# Antibody substitutions against an oomycete 10 kDa chaperonin

Target, the 10 kDa chaperonin from Oomycota: MSSLRKLVPFGNRVLVKRFEAVAKTASGIYLPDAESKQQNEGEVVAVGPGARAPDGTLIPAQSAVGDKVLLPEYGGSSVKLGDKELFLFRDEDILGKLE

Starting antibody Fv, with heavy chain (HC) and light chain (LC) each numbered sequentially: VH: QVQLPESGPRLVKPSETLSLTCSVSGESISSDDLLWTWIRQHPGKGLEWIGNIYSSGKAHYSPSLKTRLTISIDTSKNQFYLRLNSATAADTAVYYCARFRNVPGLEPEPGELEVVWGQGTTVTVSS VL: DIVMTQSPLSLPVTPGEPASISCRSSQSLVDSDGDSGLDWYLQKPGQSPQLLIYLASNRASGVPDRFSGSGSGTYFTLKISRVEAEDVGVYYCMQNLLSTKTFGQGTKVEIK

Here is the predicted structure of the unmutated complex.
Amino acid sequence: MSSLRKLVPFGNRVLVKRFEAVAKTASGIYLPDAESKQQNEGEVVAVGPGARAPDGTLIPAQSAVGDKVLLPEYGGSSVKLGDKELFLFRDEDILGKLE
Amino acid sequence: QVQLPESGPRLVKPSETLSLTCSVSGESISSDDLLWTWIRQHPGKGLEWIGNIYSSGKAHYSPSLKTRLTISIDTSKNQFYLRLNSATAADTAVYYCARFRNVPGLEPEPGELEVVWGQGTTVTVSS
Amino acid sequence: DIVMTQSPLSLPVTPGEPASISCRSSQSLVDSDGDSGLDWYLQKPGQSPQLLIYLASNRASGVPDRFSGSGSGTYFTLKISRVEAEDVGVYYCMQNLLSTKTFGQGTKVEIK
Repeated sequence: MSSLRKLVPFGNRVLVKRFEAVAKTASGIYLPDAESKQQNEGEVVAVGPGARAPDGTLIPAQSAVGDKVLLPEYGGSSVKLGDKELFLFRDEDILGKLE
Repeated sequence: QVQLPESGPRLVKPSETLSLTCSVSGESISSDDLLWTWIRQHPGKGLEWIGNIYSSGKAHYSPSLKTRLTISIDTSKNQFYLRLNSATAADTAVYYCARFRNVPGLEPEPGELEVVWGQGTTVTVSS
Repeated sequence: DIVMTQSPLSLPVTPGEPASISCRSSQSLVDSDGDSGLDWYLQKPGQSPQLLIYLASNRASGVPDRFSGSGSGTYFTLKISRVEAEDVGVYYCMQNLLSTKTFGQGTKVEIK
């Protein structure tokens, strides 16, 4: 293997590192639903060059590397890079940017 | 090897801008999988993260410094910068630059480190 | 903001004895892989910090195996199985889940 694998997203795709929505106990049992807000969040780690409009204009993704984002409950393509699992979303499928 | 020397004035007068440069050698600052970071340490105190920047120009700032702090990057010079406006004696510290990975533990290339630290530079804010 | 709290803040040790430092985060540091974004650093006197442990339990390159990290979620431990004189300095935990980092207060390890 000559080099570490890296993913460069094509088009308007965005590569995201997801956070665990619910903390597990040491035994791996999920905590009961309580006051915890179960949101799918992550940080953007790579962004594609954008989409091409019909006139050839490049329309960049609205997400940028380092953005904290809210993700849909499901979706995104799982991608394994080394020992880490990352998720590839289309820009328009990301629900929003968090402050 | 990768090195991150800090440079800039060692003495800054109160109310002036504290400006530092981190010069990156041994790797490209243009890589978008790395996070270029400023950390400081007050005399006799612990480490304080103050901000970071990606090669894209996206930056994050410590809430306590956000109103005075600007971090910028110049990929053509392989450098990133710290500007802290309206300096006070409370800004006296050792300032480190550091490079983190976007995704901790993602397999690095041979010889690539999880994190790299500069040697630090002492900045004194005093009349 | 994720607050990191270390204990103890001062740890006098005798060479050859074990040492243990704990770190607690105000929020879970678990990512979707089940890893915890928690680093341990050692800052020896007069030096820059150096990475000992990343992702709670992985030793960094060149770190002796007498250093071990454990824990997940919100509670983490760094252990030194047999302290050596070169191990003196200040140990920091740092949350590395988010791009915005947070350090613990530090634990000063010194020889009695």

All structures and binding outcomes here are predicted by modeling the complex, not measured.

## Round 1: HC Gly105Ser

HC Gly105, in CDR-H3, only grazes target Lys84. With serine there, the design is expected to be a weaker binder and is not adopted. The variant cannot be placed reliably on the target; perhaps the loop needs glycine's backbone freedom.

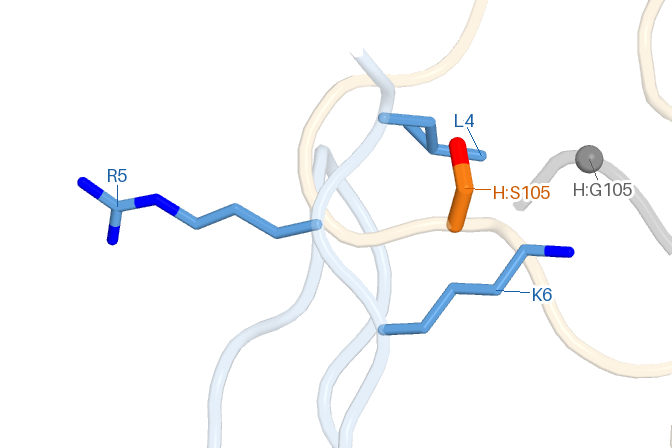
HC Gly105Ser is overlaid on the earlier pose, with the old residue gray, the new one orange, and target Leu4, Arg5 and Lys6 blue. Dashes in these pictures mark polar contacts in a single prediction; only those that persist from model to model count as bonds in the text.

## Round 2: HC Glu109Ile and LC Ser99Glu

HC Glu109 brushes target Leu4, while LC Ser99, in CDR-L3, hydrogen-bonds to target Glu43. The pair underperforms badly in silico, leaving no dependable pose. A carboxylate facing Glu43 could be repelled, though either substitution may be responsible.

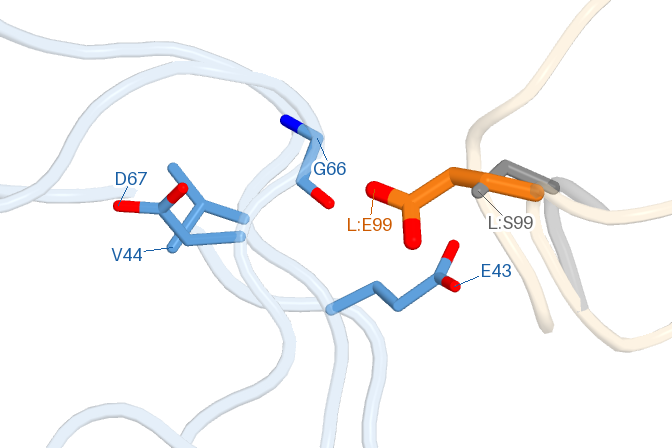
LC Ser99Glu is overlaid on the earlier pose near target Glu43 and Asp67.

## Round 3: HC Ser56Ile and LC Ser99Arg

HC Ser56, in CDR-H2, has no lasting target contact, and LC Ser99 bonds to target Glu43. This variant is far inferior by the score, and its placement is uncertain. Arginine complements the glutamate's charge, but that is not enough in this pairing.

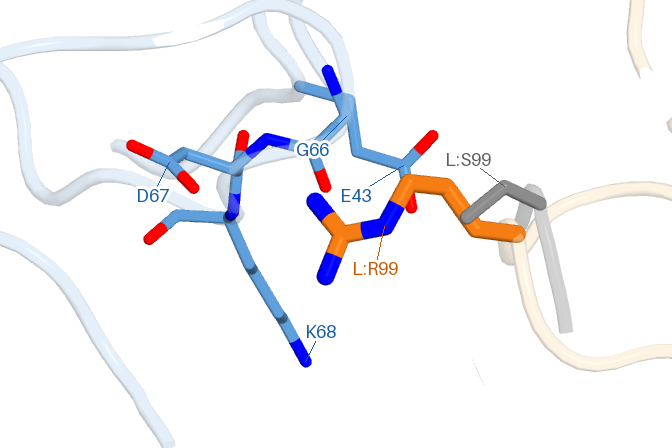
LC Ser99Arg is overlaid on the earlier pose near target Glu43, Asp67 and Lys68.

## Round 4: HC Glu109Leu and LC Ser99Leu

Leucine replaces both HC Glu109, near target Leu4, and LC Ser99, the partner of target Glu43. A much weaker binder is expected, and no clear pose emerges. Leucine's side chain cannot hydrogen-bond, which may matter beside Glu43.

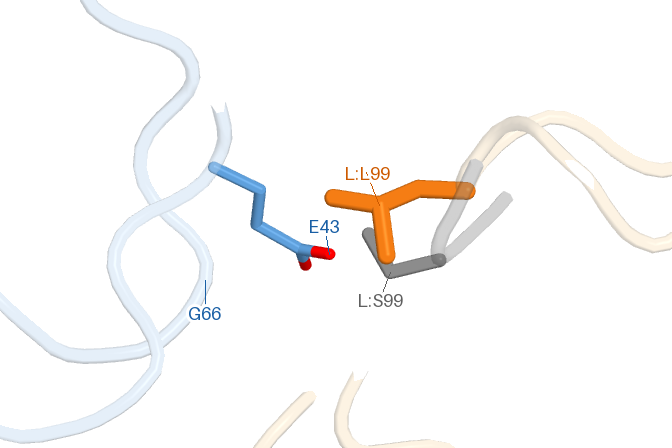
LC Ser99Leu is shown with target Glu43 and Gly66.

## Round 5: HC Leu106Lys and LC Leu98Phe

HC Leu106 rests against target Leu81 and Lys84, and LC Leu98 against target Phe19. Together the substitutions underperform by a wide margin in silico. The pose is unresolved, but a new lysine plausibly fits poorly between a hydrophobic residue and another positive charge.

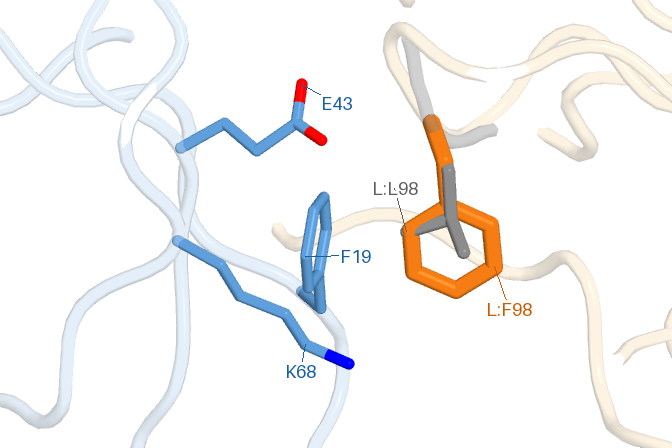
LC Leu98Phe is overlaid on the earlier pose near target Phe19 and Lys68.

## Round 6: HC Asn102Trp and HC Leu106Glu

HC Asn102 hydrogen-bonds to target Lys17 and the backbone of Val45; HC Leu106 covers target Leu81 and Lys84. By the score, the result is far inferior, with no trustworthy placement. Tryptophan may crowd a close polar contact, and glutamate gives up hydrophobic packing.

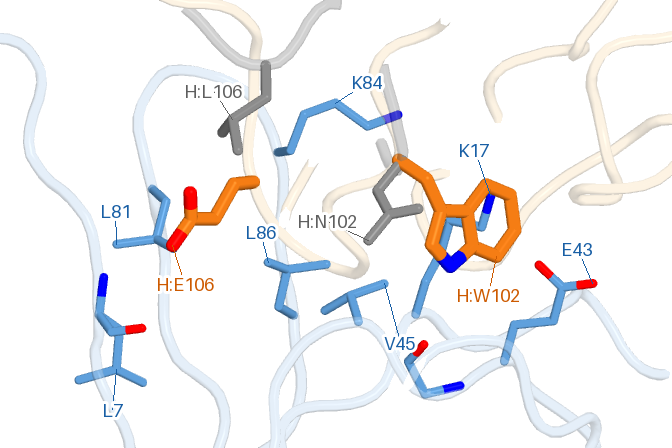
HC Asn102Trp and Leu106Glu are overlaid on the earlier pose near target Lys17, Val45, Leu81 and Lys84.

## Round 7: HC Glu107Lys and HC Pro108Gly

Both original CDR-H3 residues only skim target Leu4. The variant is expected to be a much weaker binder, and its pose is indeterminate. Such light contacts do not explain the loss, though charge reversal or a looser loop might. The starting sequence remains the working design.

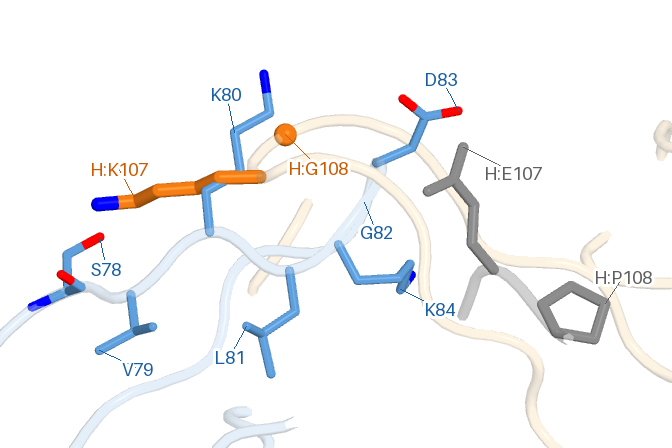
HC Glu107Lys and Pro108Gly are overlaid on the earlier pose with target Ser78 through Lys84.

## Round 8: HC Tyr54Phe and LC Asp33Asn

HC Tyr54 lies against target Val65 and Gly66. LC Asp33, in CDR-L1, forms a salt bridge with target Lys84 and bonds to the backbone of Glu85, close to that residue's negative charge. The pair outperforms the start in silico and becomes the working design.

HC Phe54 keeps the same packing, and LC Asn33 keeps the backbone bond without the repulsion. That relief may outweigh what target Lys84 loses: salt bridges from LC positions 31 and 33, and packing by HC Val103. Neither substitution is tested alone.

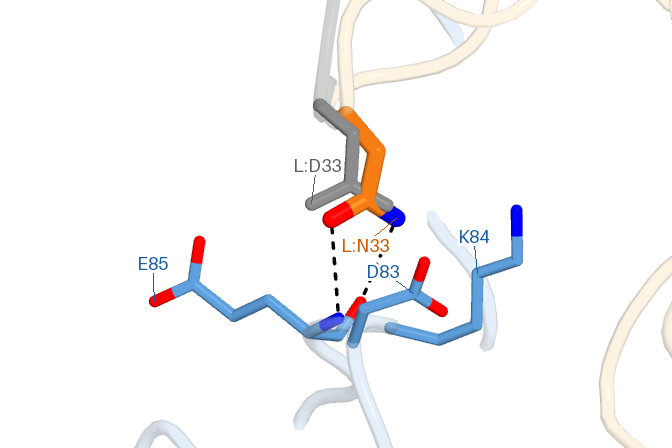
LC Asp33Asn is shown with target Asp83, Lys84 and Glu85.

## Round 9: HC Phe54Lys and HC Pro108Val

HC Phe54 covers target Val65 and Gly66, while HC Pro108 grazes target Leu4 and Lys6. This combination is far inferior by the score and has no reliable pose. Lysine may suit that uncharged patch poorly, or the loop may need its proline.

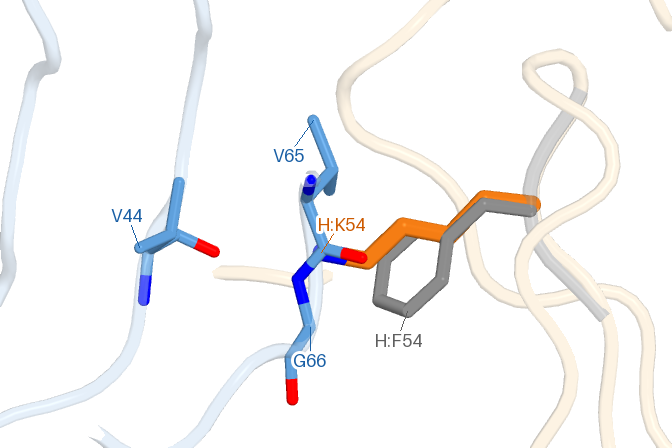
HC Phe54Lys is overlaid on the earlier pose near target Val65 and Gly66.

## Round 10: HC Asp32Phe and LC Leu98Phe

HC Asp32, in CDR-H1, lightly meets target Val45 and Val65; LC Leu98 contacts target Phe19. In silico the variant performs about level with the working design, which stays.

HC Phe32 reaches target Lys6 and Ala46, and LC Phe98 adds target Lys68. However, HC Asn102 loses its bond to target Val45, possibly canceling the gain. LC Phe98 is tolerated here, pointing toward HC Leu106Lys as the problem in round 5.

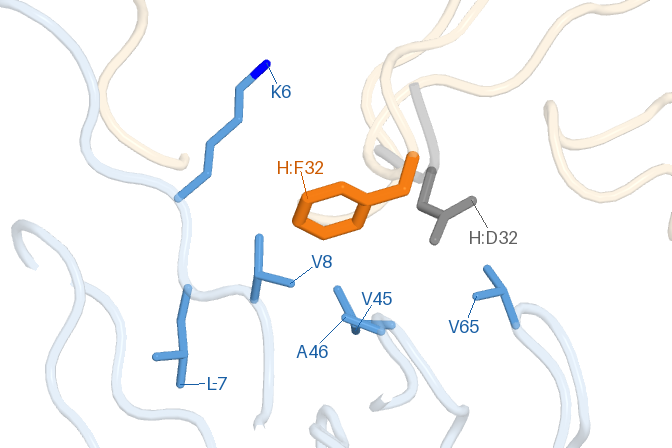
HC Asp32Phe is shown with target Lys6, Val45, Ala46 and Val65.

## Round 11: HC Phe54Trp and HC Pro104Tyr

HC Phe54 sits on target Val65 and Gly66, and HC Pro104 brushes target Lys17 and Lys84. Expected binding is much weaker, with no convincing pose. The larger rings may not fit, or CDR-H3 may lose its shape without proline.

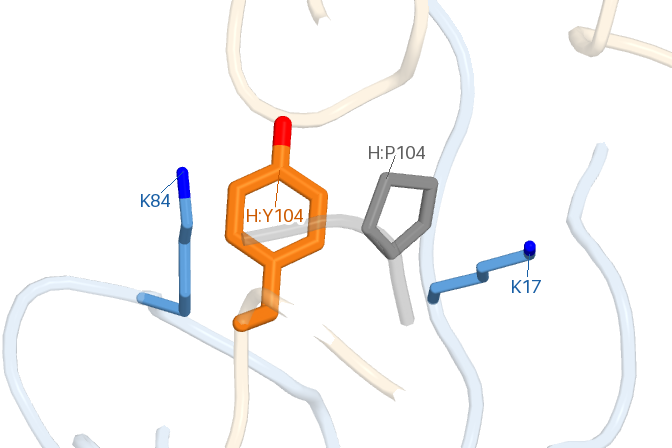
HC Pro104Tyr is overlaid on the earlier pose near target Lys17 and Lys84.

## Round 12: HC Glu107Asp and LC Ser32Thr

HC Glu107 skims target Leu4. LC Ser32 nestles against target Arg18 and hydrogen-bonds to its backbone. The variant is superior by the score, and both substitutions enter the working design.

LC Thr32 preserves serine's contacts, while HC Asp107 makes no persistent contact. The pose shifts: HC Lys58 meets target Ala64, and the bonds from HC His60 to target Gly66 and HC Asn102 to target Lys17 disappear. These contacts do not clearly explain the gain.

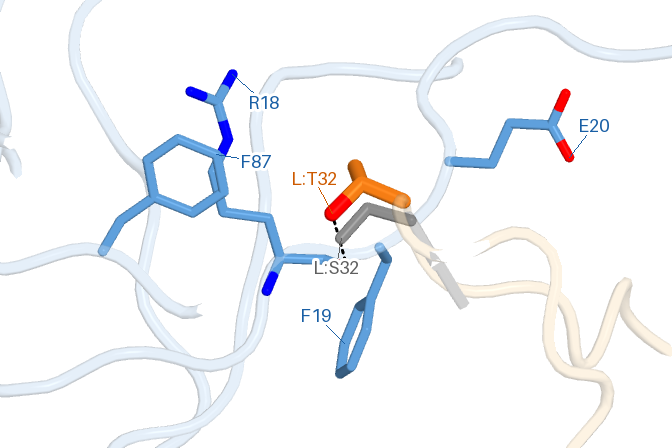
LC Ser32Thr is shown with target Arg18, Phe19 and Glu20.

## Round 13: HC Pro104Gly and HC Gly105His

HC Pro104 lies at the fringe of target Lys17 and Lys84, and HC Gly105 at that of target Asp83 and Lys84. The pair underperforms severely in silico.

HC Gly104 now grazes target Val45 and Leu86, and HC His105 meets target Lys6. HC His60 regains its bond, while HC Val103 trades target Val45 for Lys17. The native proline and glycine may hold a turn that positions this valine.

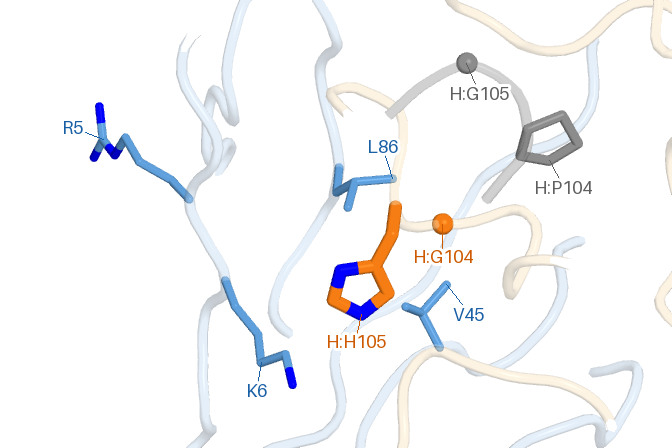
HC Pro104Gly and Gly105His are shown with target Arg5, Lys6, Val45 and Leu86, with the old binder overlaid on the new pose.

## Round 14: HC Asp32Ser

HC Asp32 now has only a glancing contact with target Lys6. The score is essentially unchanged, so the working design keeps aspartate. Serine makes no lasting contact, suggesting that this position contributes little.

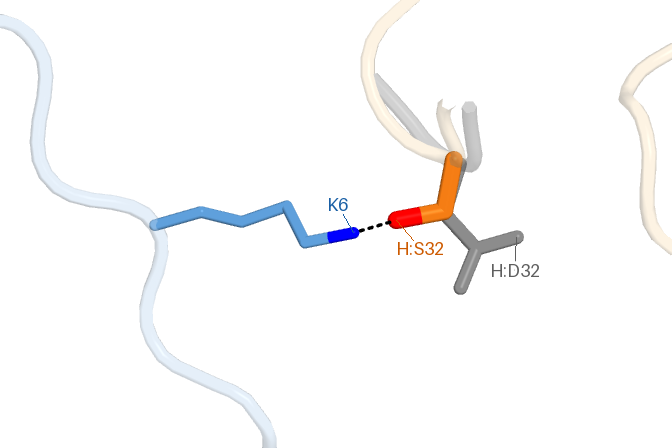
HC Asp32Ser is shown with target Lys6.

## Round 15: HC Asn102Phe and LC Thr32Leu

HC Asn102 and LC Thr32 hydrogen-bond to the backbone of target Val45 and Arg18, respectively. The variant is expected to be a far weaker binder and cannot be positioned with confidence. Both new side chains are nonpolar, so they probably leave those backbone groups without partners.

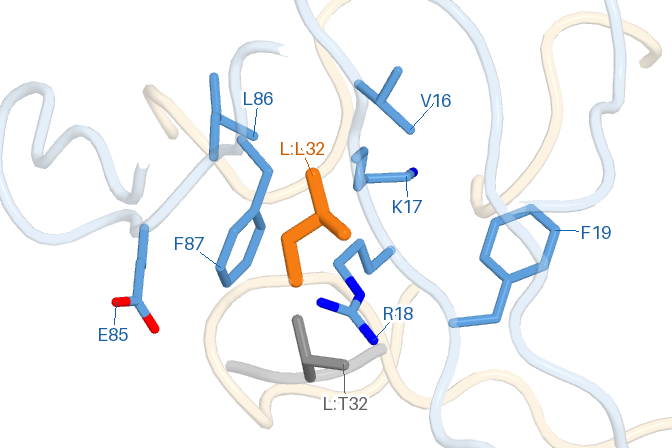
LC Thr32Leu is overlaid on the earlier pose near target Arg18 and Phe19.

## Round 16: LC Leu98Tyr and LC Ser99Lys

LC Leu98 contacts target Phe19, and LC Ser99 now bonds to target Glu43 through its backbone only. The variant is inferior by the score and is set aside.

LC Tyr98 touches target Phe19 and Lys68. LC Lys99 keeps the backbone bond, lies along target Glu43 and Gly66, and bonds to the Gly66 backbone. The added contacts leave the loss unexplained.

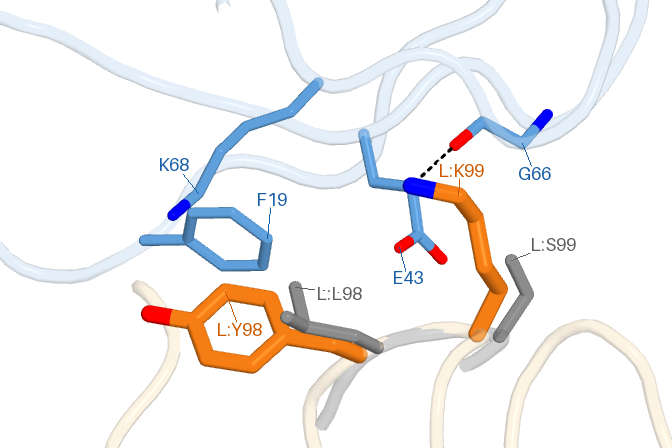
LC Leu98Tyr and Ser99Lys are shown with target Phe19, Glu43, Gly66 and Lys68.

## Round 17: HC Asp33Tyr

HC Asp33, in CDR-H1, originally formed a salt bridge with target Lys6 but now only brushes it. Tyrosine outperforms it in silico and is kept.

The ring contacts target Lys6, Leu15, Val45 and Leu81, and the residue hydrogen-bonds to the backbone of target Leu7. HC Asp107 gains a backbone bond to target Arg5, and HC Glu109 a salt bridge with target Lys6. Tyrosine probably suits this site because it fills a hydrophobic patch while offering a polar tip.

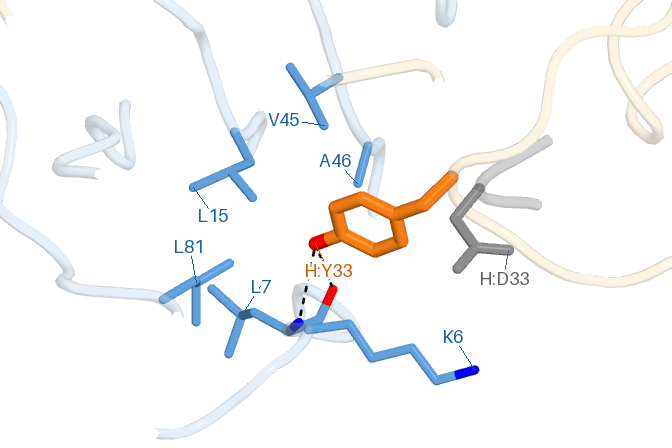
HC Asp33Tyr is shown with target Lys6, Leu7, Leu15, Val45 and Leu81.

## The final design

The best design carries HC Asp33Tyr, Tyr54Phe and Glu107Asp with LC Ser32Thr and Asp33Asn. It is far superior to the start by the score, and its predicted interface is moderately confident.

Final sequence: VH: QVQLPESGPRLVKPSETLSLTCSVSGESISSDYLLWTWIRQHPGKGLEWIGNIFSSGKAHYSPSLKTRLTISIDTSKNQFYLRLNSATAADTAVYYCARFRNVPGLDPEPGELEVVWGQGTTVTVSS VL: DIVMTQSPLSLPVTPGEPASISCRSSQSLVDTNGDSGLDWYLQKPGQSPQLLIYLASNRASGVPDRFSGSGSGTYFTLKISRVEAEDVGVYYCMQNLLSTKTFGQGTKVEIK

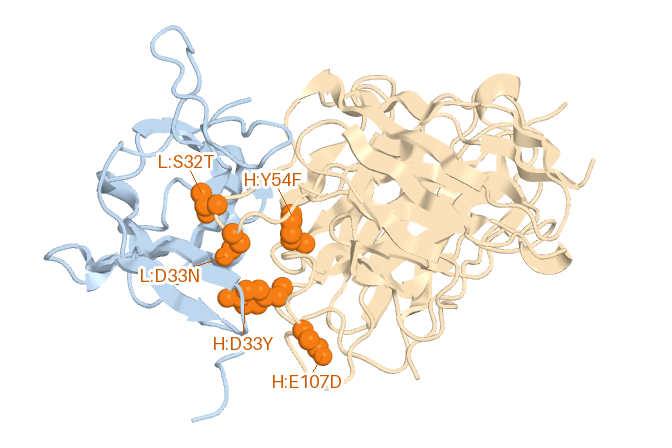
The final complex shows the target in pale blue, the binder in pale orange and the changed side chains as orange spheres.

## What the target wants

The predictions favor tyrosine at HC 33, against the target's Leu15, Val45 and Leu81; this is the only gain traced to a single substitution. They also favor retaining hydrophobic cover: HC Phe54 on target Val65 and Gly66, HC Val103 on Val45, HC Leu106 on Leu81, and LC Leu97 and Leu98 on Phe19.

Compact polar side chains suit the hydrogen-bonding sites: HC Asn102 at target Val45, LC Thr32 at Arg18, LC Asn33 at Glu85 and LC Ser99 at Glu43. Complementary charges complete the modeled interface, with HC Asp107, HC Glu109 and LC Asp35 facing target Arg5, Lys6 and Lys84, and HC Lys58 facing target Asp67.

The predictions disfavor bulky replacements at HC 102 and LC 99, charge at HC 54 or 106, and changes to HC Pro104, Gly105 or Pro108. Apart from HC Gly105Ser, these warnings come from paired substitutions, so individual blame remains uncertain.